The target is a Haloferacaceae protein annotated as a Tat (twin-arginine translocation) pathway signal sequence.

Target sequence: MNRRRFLAALPLGFATGCLGASPFAPNPHPKRVFVAQVDPLPEEFEFRIDAEVRTETVTDDHPATLVLTATNGGDARPVSVATGKCSPFNRSRGRSDGGGLWLYRAGAEPGERPRNRWTRGGDGVRTHPAYGCAMREWAAGETRTYEYGVWDDERTDGYYEPGWYRWRLPVRVGTGEDEREAAWFLKLRVVDAE

Starting antibody Fv, numbered sequentially along each chain: VH: EVQLVESGGGLVQPGGSLRLSCAASGFNFIFYDTHWVRQAPGKGLEWVASISGFNLDTSYADSVKGRFTISADTSKNTAYLQMNSLRAEDTAVYYCARKHLFKPIKNKNKNYYYWGQGTLVTVSS VL: DIQMTQSPSSLSASVGDRVTITCRASQSIDNELAWYQQKPGKAPKLLIYSASILGSGVPSRFSGSRSGTDFTLTISSLQPEDFATYYCQQDYDLRWTFGQGTKVEIK

A model of the two together, with the target as the first chain:
Amino acid sequence: MNRRRFLAALPLGFATGCLGASPFAPNPHPKRVFVAQVDPLPEEFEFRIDAEVRTETVTDDHPATLVLTATNGGDARPVSVATGKCSPFNRSRGRSDGGGLWLYRAGAEPGERPRNRWTRGGDGVRTHPAYGCAMREWAAGETRTYEYGVWDDERTDGYYEPGWYRWRLPVRVGTGEDEREAAWFLKLRVVDAE
Amino acid sequence: EVQLVESGGGLVQPGGSLRLSCAASGFNFIFYDTHWVRQAPGKGLEWVASISGFNLDTSYADSVKGRFTISADTSKNTAYLQMNSLRAEDTAVYYCARKHLFKPIKNKNKNYYYWGQGTLVTVSS
Amino acid sequence: DIQMTQSPSSLSASVGDRVTITCRASQSIDNELAWYQQKPGKAPKLLIYSASILGSGVPSRFSGSRSGTDFTLTISSLQPEDFATYYCQQDYDLRWTFGQGTKVEIK
């Protein structure tokens, strides 16, 4: 998109009707984001994380949104999901594997949005993530829901480049010599929207 | 049992490069953040860089940003520190440290932190 | 970055003495503070994490405490093997920072 000016050759007289929008709009082709794959935790963990993209489209008004629903299918026990303030993918750890996208919790303030893009404008290396909370007691059958904005990664060229993006989420269940650890995996796909 | 072994230190002239390795055994890389920490002769401990095992995201001290690159080969359970444009003030013992994402809970078989023995880097004309 | 101000820079003590080392953070770090012991030519050894929790295999004469942004390492009865340099470290942030160290020497 940025390799050529959208309206650089048009005279002002041709702006009628079909050119009411700004010639420098950042997203002439909106993006769509959806779940391509989930690799669940091993069955013996009795802990499930479901993923749903609630808002598939990326527009000037909102990013795509991802909802994770975690369920303890086992007995009451400690369960640790990786990172931060006892939630998956805190802002310091929400970057996709190898880059390209970020997951930011709903209500987080990841930084400035330059040029009406869902790209963090501030310096990502200056974030001060909260470490230290990794464990929480989960009741039998307890379910928790986590909502994220799916943002473009300021450290990669382009804007929601079409492709596949993967996250790993380390999880620990139990304590002492009975504790077990495994990774949950999520793959999202980005395509150009029509 | 987790063990960390640093290698790749040595004598190098200013402006030169070295690559340090931190090889680990007995653990799953994705459950650890890996850090490089250095100690200049007679000085205290200074954090240099980190890489997260589960998404390979990186962070750098301002003193090394743009000159050093941390990376990992998860299949070999090894982290690397590529050090370019070395300066005399980079002379130090470089330690590899790993911190588990999860604090131990009544588990005497796991430590929250693991440290290697260090590797010496000397930058001298 | 979060600054860790450690004091004293050195102290002299006898076997059996109670030793107290302090560390102040430049901002709130909750309880995300570790204490290390380091002997010459050796890597740092974890003593305390989360301000007050003993590391694996650490003798009970070591203890840690917190009051706001002030943190204290206490050795209740100094032993010959405790003569070393001690560091505090915040791990609240991915960008770790250390205190400058406290050398504990034989009086």
């Amino acid at each position: 998109m940025n390799r050529r000016r959208f309206l650089a050759a048009l005279p002002l007289g041709f702006a009628t009707g079909c050119l009411g929008a700004s010639p420098f709009a950042p997203n002439p082709h909106p993006k769509r984001v959806f779940v391509a794959q989930v690799d669940p935790l091993p069955e013996e963990f009795e802990f499930r994380i479901d993923a749903e993209v609630r808002t598939e489209t990326v527009t000037d008004d909102h990013p795509a949104t991802l909802v994770l629903t975690a369920t303890n299918g086992g007995d009451a026990r400690p369960v640790s999901v990786a990172t931060g303030k006892c939630s998956p993918f805190n802002r310091s750890r929400g970057r996709s594997d190898g880059g390209g996208l970020w997951l930011y919790r709903a209500g987080a303030e990841p930084g400035e949005r330059p040029r009406n893009r869902w790209t963090r404008g501030g310096d990502g290396v200056r974030t001060h993530p909260a470490y230290g909370c990794a464990m929480r007691e989960w009741a039998a059958g307890e379910t928790r829901t986590y909502e994220y904005g799916v943002w473009d990664d300021e450290r990669t060229d382009g804007y929601y480049e079409p492709g596949w993006y993967r996250w790993r989420l380390p999880v620990r269940v139990g304590t002492g010599e009975d504790e077990r650890e495994a990774a949950w995996f999520l793959k999202l796909r980005v395509v150009d929207a029509e | 049992e987790v063990q960390l072994v640093e290698s790749g230190g040595g004598l190098v002239q200013p402006g030169g490069s070295l690559r340090l390795s931190c090889a680990a055994s007995g653990f799953n890389f994705i459950f650890y953040d890996t850090h490089w920490v250095r100690q200049a002769p007679g000085k205290g401990l200074e954090w240099v860089a980190s890489i997260s095992g589960f998404n390979l995201d990186t962070s750098y001290a301002d003193s090394v940003k743009g000159r050093f690159t941390i990376s990992a080969d998860t299949s070999k359970n090894t982290a690397y520190l590529q050090m370019n444009s070395l300066r005399a003030e980079d002379t130090a013992v470089y330690y590899c440290a790993r911190k588990h994402l999860f604090k131990p809970i009544k588990n005497k078989n796991k430590n929250y932190y693991y440290w290697g023995q260090g590797t010496l880097v000397t930058v001298s004309s | 970055d979060i600054q860790m101000t450690q004091s004293p820079s050195s102290l002299s003590a006898s076997v059996g003495d109670r030793v107290t080392i302090t560390c102040r953070a430049s901002q709130s770090i909750d309880n995300e503070l570790a204490w290390y012991q380091q002997k010459p030519g050796k890597a740092p050894k974890l003593l305390i994490y989360s301000a007050s929790i003993l590391g694996s295999g650490v003798p009970s004469r070591f203890s840690g405490s917190r009051s706001g942004t002030d943190f204290t390492l206490t050795i209740s009865s100094l032993q010959p093997e405790d003569f070393a340099t001690y560091y505090c470290q915040q791990d609240y942030d991915l960008r770790w920072t250390f205190g400058q160290g406290t050398k504990v020497e034989i009086k």

Everything said here about structure and binding is computed, not measured.

The VL E32K variant shows greatly reduced predicted binding. E32, in CDR-L1, lies against target Y131, and with lysine there the complex cannot be placed reliably. The charge reversal may be responsible, though no salt bridge is lost, so the contacts leave the size of the effect unexplained.

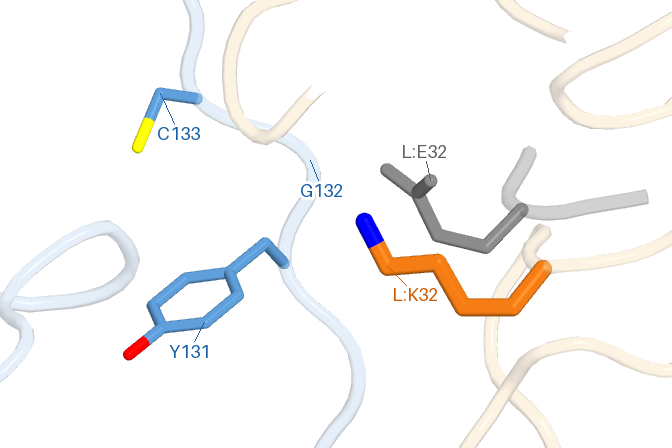
VL E32K beside target Y131, G132 and C133, with the old side chain gray, the new one orange and the target blue. The close-ups each come from a single predicted structure, whose polar contacts are dashed; only those that persist from model to model count as bonds in the text.

The binder bearing VH D57Y is predicted to hold the target better than the starting design. The CDR-H2 aspartate forms salt bridges with target R95 and R155. Tyrosine gives these up but rests against both arginines, reaches target S92 and W102, and hydrogen bonds to R155. Nearby, VH N55 gains a hydrogen bond to the target S92 backbone, and the VH T58 backbone gains one to R155. Covering this patch seems to be worth more than pairing its charges. This becomes the best design so far.

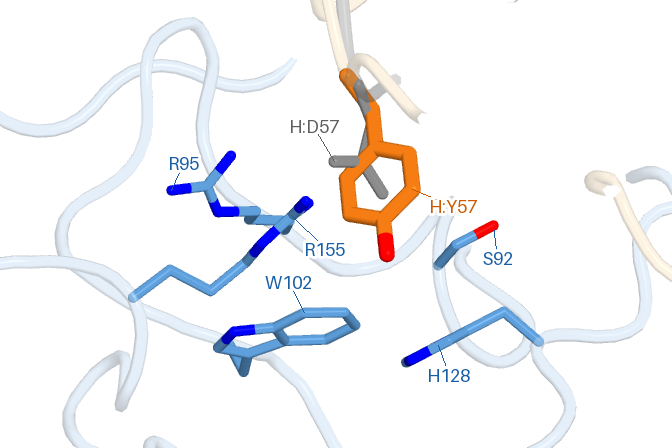
VH D57Y among target S92, R95, W102, H128 and R155.

VH F31I+S52G+L101Y brings a large loss of predicted affinity. F31, in CDR-H1, spans target P170, E181 and A182, whereas isoleucine reaches only P170. Glycine at 52 drops a marginal contact with target R93, and tyrosine at 101, in CDR-H3, leaves P170 for target R93 and C133. The cover over P170 thins, but no single substitution can be blamed, and none is kept.

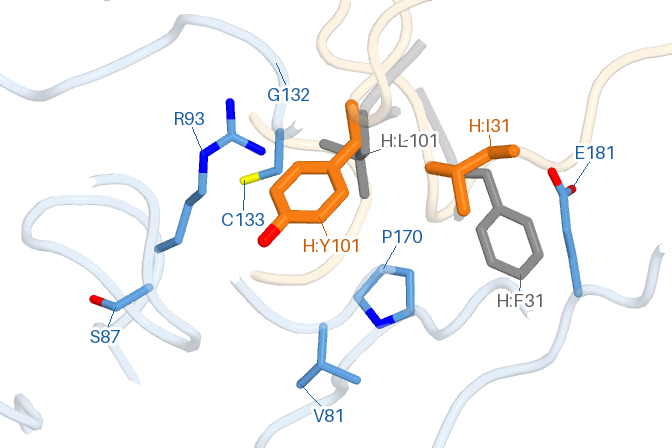
VH L101Y and F31I with target R93, C133, P170 and E181.

With VL L94E, predicted binding stays about level with the best design so far. The CDR-L3 leucine touches target A130 and makes a backbone hydrogen bond with target H128, while glutamate meets target T127 instead. Neighboring VL Y92 and D93 also lose hydrogen bonds, which suggests that the exact arrangement here matters little. Leucine stays.

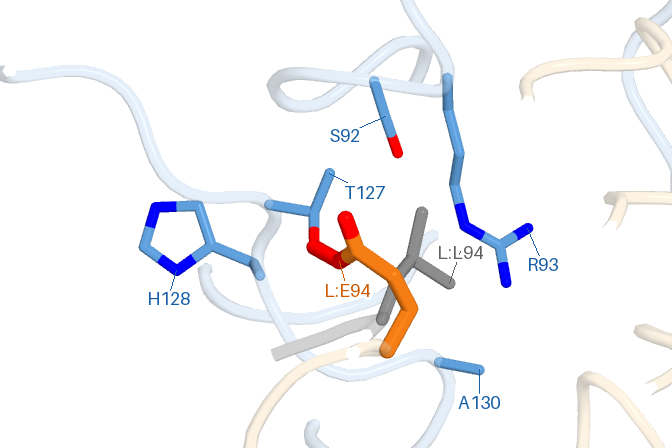
VL L94E near target T127, H128 and A130.

The VH F31G variant shows much weaker predicted binding and is set aside. Without the ring, position 31 no longer holds target P170, E181 or A182. The pose shifts, VH H100 loses its hydrogen bond to E181, and VH F102 loses target A82 and V171. The phenylalanine apparently helps to seat CDR-H3 as well as making its own contacts.

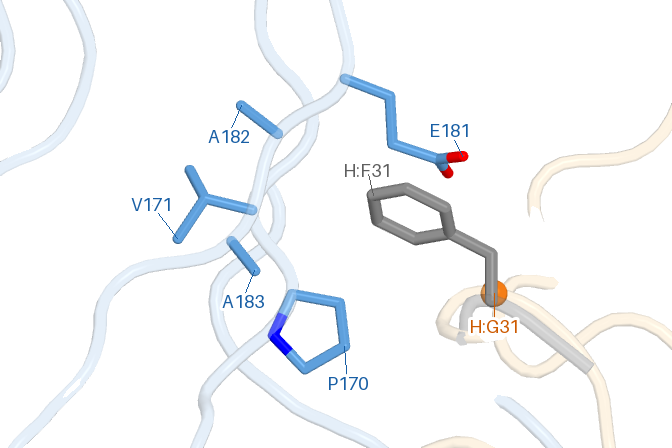
VH F31G facing target P170, V171, E181, A182 and A183.

The binder bearing VH F31E+L101S with VL D91V is expected to bind far worse than the best design so far. No dependable complex emerges. VH F31 and L101 both cover target P170, and the polar replacements would strip that cover while putting an acid near target E181. VL D91 only grazes target A130 and Y131. The effects cannot be separated, and all are dropped.

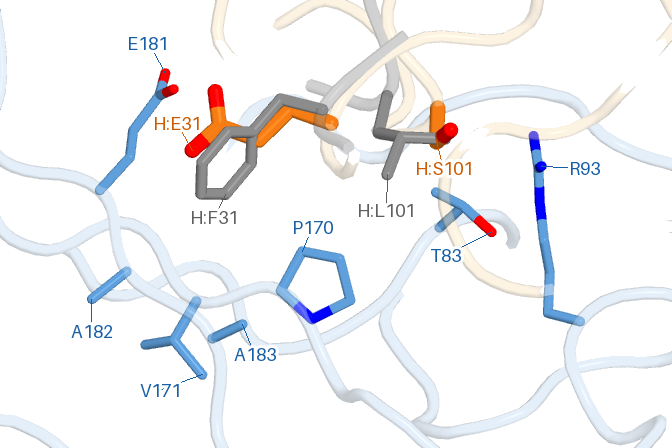
VH L101S and F31E, laid onto the earlier design's pose, near target R93, P170 and E181.

VH L101I gives a gain in predicted affinity. Isoleucine keeps leucine's contact with target P170, adds target R93, and forms a backbone hydrogen bond with target G132. VH F31 also picks up target V171. Size and hydrophobicity hardly change, so the benefit probably comes from the fit of the beta-branched shape. I101 joins Y57 in the best design so far.

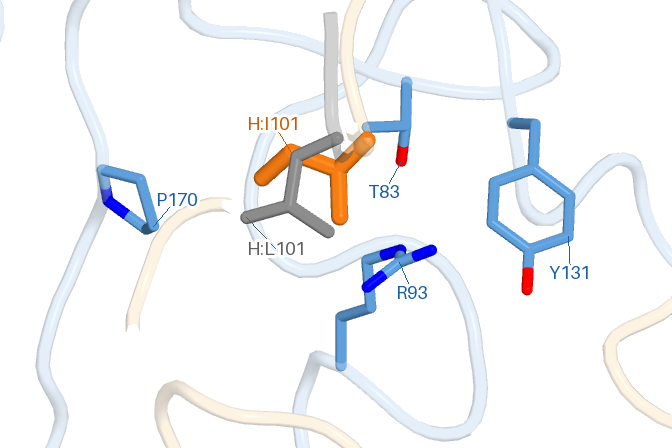
VH L101I with target T83, R93, Y131 and P170.

With VH F54S+F102Y+K106T, predicted binding improves on the best design so far. Serine at 54, in CDR-H2, gives up phenylalanine's contact with target R93 but keeps target P170 and the backbone hydrogen bond to target R168. Tyrosine at 102, in CDR-H3, still lies along target S80, V81, P170 and R172, trades V171 for A82 and T83, and hydrogen bonds to the P170 backbone. Neither residue at 106 makes lasting contact. Tyrosine's added polar anchor is a plausible explanation, but nothing isolates it, and all three substitutions are carried forward.

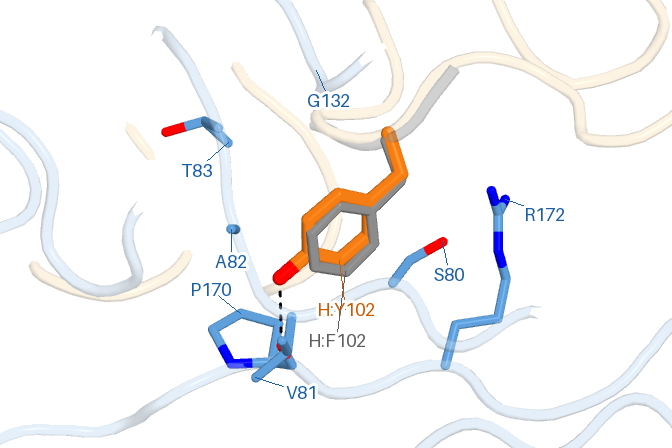
VH F102Y among target S80, V81, A82, T83, P170 and R172.

The VH N55Y+Y102S+K103Y variant shows sharply reduced predicted binding. N55 hydrogen bonds to the backbone of target S92 and R95, Y102 covers the surface between target S80 and R172, and K103 touches target G132 while its backbone bonds to R172. The variant has no reliable binding mode, so new contacts cannot be read. Losing the large ring at 102 could be costly, as could crowding at 55 or 103. None is retained.

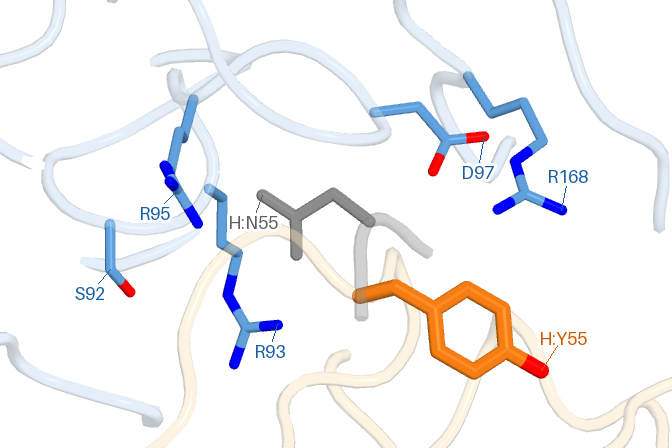
VH N55Y, laid onto the earlier design's pose, near target S92, R93, R95, D97 and R168.

The binder bearing VH I30D+S52A with VL D93N is predicted to hold the target far less well than the best design so far. VH I30 rests on target P170 and A183, VH S52 brushes target R93, and VL D93 hydrogen bonds to target T127. After the substitutions, the placement is uncertain. Aspartate would suit the nonpolar P170 and A183 poorly, although the other changes may contribute. The set is dropped.

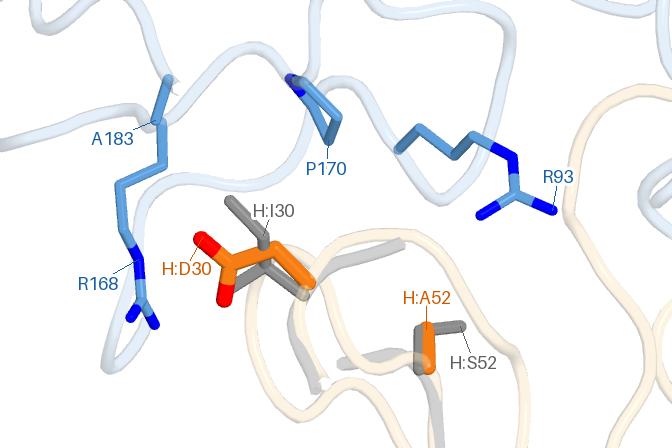
VH I30D and S52A, laid onto the earlier design's pose, near target R93, R168, P170 and A183.

VH F31W causes a large loss of predicted affinity. Phenylalanine now sits against target P170, V171, E181 and A182, and tryptophan yields no convincing complex. Being aromatic is evidently not enough, perhaps because the larger ring does not fit. F31 stays.

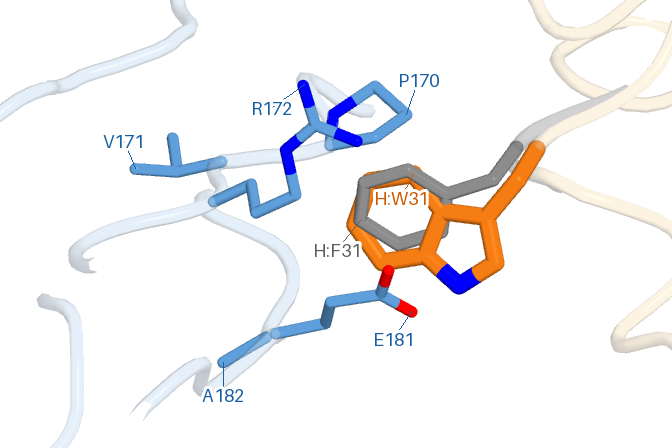
VH F31W beside target P170, V171, R172, E181 and A182.

With VH Y57I, predicted binding is essentially unchanged from the best design so far. Isoleucine lacks the hydrogen bond to target R155 but covers the same target S92, R95, W102 and R155. Together with the earlier gain over aspartate, this suggests that nonpolar bulk matters more here than a ring or hydroxyl. Tyrosine is retained.

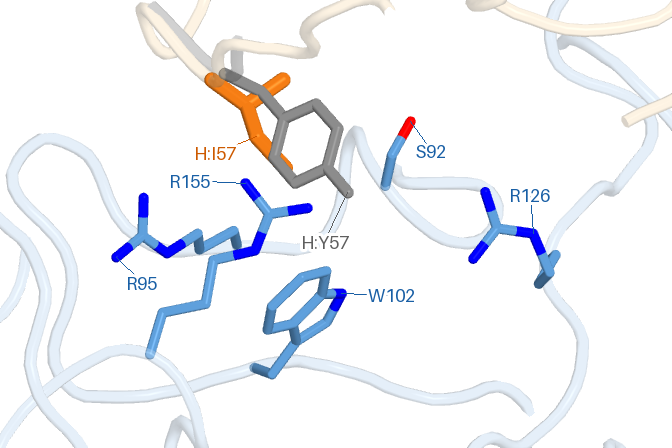
VH Y57I among target S92, R95, W102, R126 and R155.

The VH F31G+L56H+I101V variant shows greatly reduced predicted binding and is not kept. It cannot be positioned with any certainty. Glycine removes the ring from target P170 and its neighbors, valine shortens the side chain meeting target R93 and P170, and histidine replaces a leucine that only skims target D97 and R168. F31G was already very damaging alone, so little can be concluded about the others.

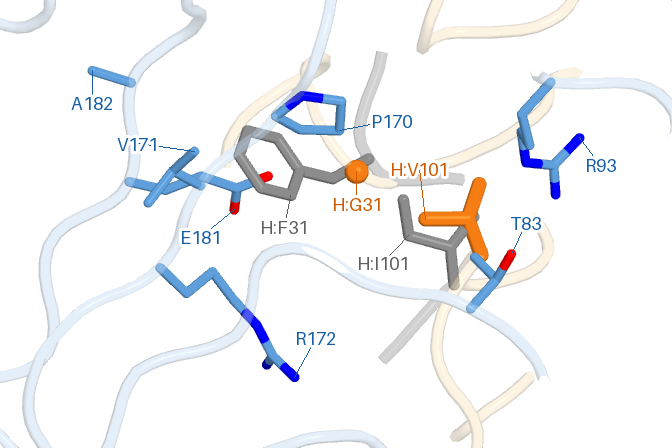
VH I101V and F31G near target R93, P170, V171, E181 and A182.

The binder bearing VH F31Y is expected to bind much worse than the best design so far. Tyrosine leaves phenylalanine's site at target P170 for a different patch, hydrogen bonding to target T55 and T65 and touching H62. VH I30, T58 and H100 also lose contacts. The original site seems unable to accommodate even an added hydroxyl, and F31 remains.

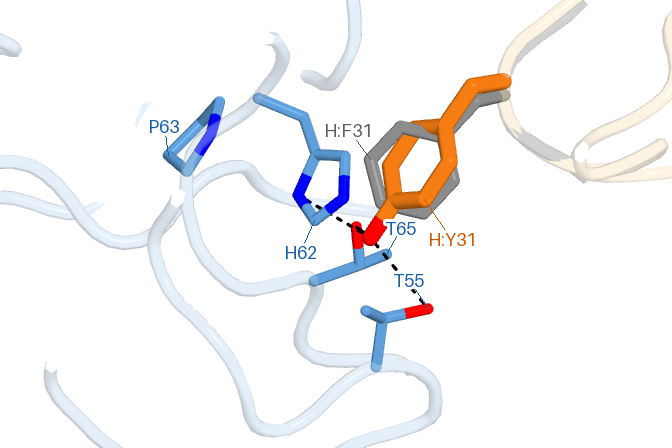
VH F31Y, with the old binder laid onto the new pose, near target T55, H62, P63 and T65.

VL D91S leaves predicted affinity about the same. Both aspartate and serine make only glancing contact with target Y131, so the charge probably contributes little. VL D93 loses its hydrogen bond to target T127 without evident cost. The substitution is not adopted.

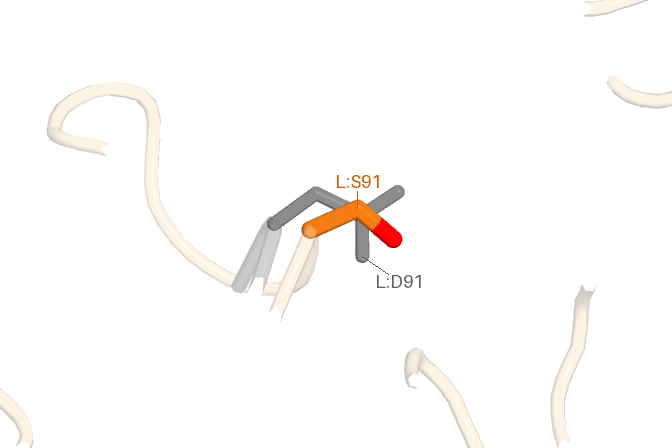
VL D91S, with no target residue close enough to be drawn.

With VL D93P, predicted binding holds roughly steady against the best design so far. Proline exchanges the hydrogen bond to target T127 for contact with target Y131. VL Y92, L94 and R95 lose contacts, while the VH K103 backbone gains a hydrogen bond to target R136. CDR-L3 again appears tolerant of rearrangement, and aspartate stays.

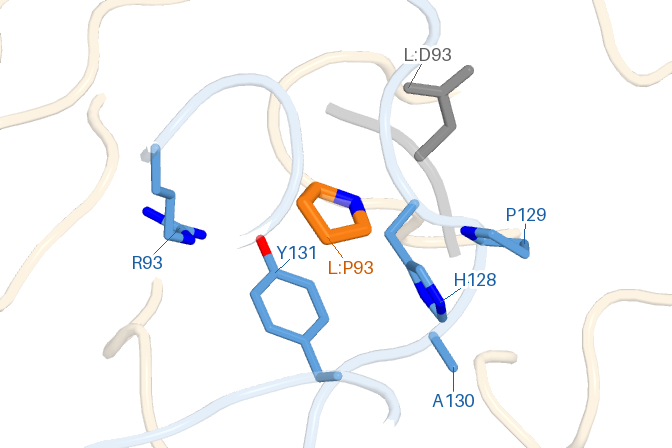
VL D93P, with the old binder laid onto the new pose, near target H128, P129, A130 and Y131.

The VH H100K variant shows far weaker predicted binding and is dropped. The CDR-H3 histidine hydrogen bonds to target E181. Lysine could in principle form a salt bridge there, yet it makes no stable contact, and VH F31 loses target A182. Histidine's geometry seems to count for more than a complementary charge.

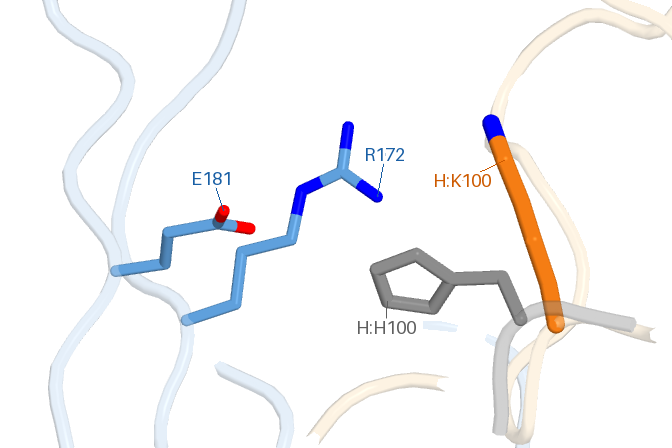
VH H100K near target R172 and E181.

The best design overall carries VH F54S+D57Y+L101I+F102Y+K106T with VL unchanged. It is predicted to bind far better than the start, and its modelled interface is confident.

Final sequence: VH: EVQLVESGGGLVQPGGSLRLSCAASGFNFIFYDTHWVRQAPGKGLEWVASISGSNLYTSYADSVKGRFTISADTSKNTAYLQMNSLRAEDTAVYYCARKHIYKPITNKNKNYYYWGQGTLVTVSS VL: DIQMTQSPSSLSASVGDRVTITCRASQSIDNELAWYQQKPGKAPKLLIYSASILGSGVPSRFSGSRSGTDFTLTISSLQPEDFATYYCQQDYDLRWTFGQGTKVEIK

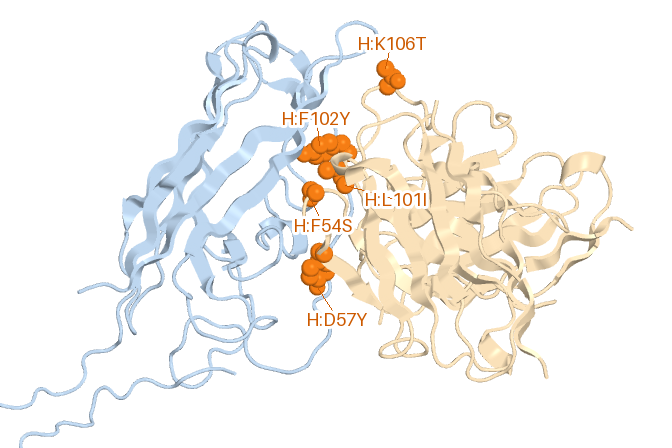
The whole final complex, with the target pale blue, the binder pale orange and side chains that differ from the start as orange spheres.

The predictions favor a binder that closely surrounds target P170 with VH I30, F31, I101 and Y102. Position 31 is especially demanding: it wants phenylalanine, and glycine, tryptophan and tyrosine each fare badly alone. Isoleucine suits 101 better than leucine. Tyrosine at 102 and serine at 54 are supported only as part of a joint change.

Around this core, the predictions favor histidine over lysine at VH 100, facing target E181, and tyrosine or isoleucine over aspartate at VH 57, against target R95, W102 and R155. The best design also keeps the salt bridge from VH D33 to target R93 and the hydrogen bonds from VH N55 to the target backbone, though neither is tested alone. VL 91, 93 and 94 accept the single substitutions tried without predicted gain, whereas lysine at VL 32, beside target Y131, is best avoided. So is choosing a residue by charge alone, since fit appears to matter more on this surface.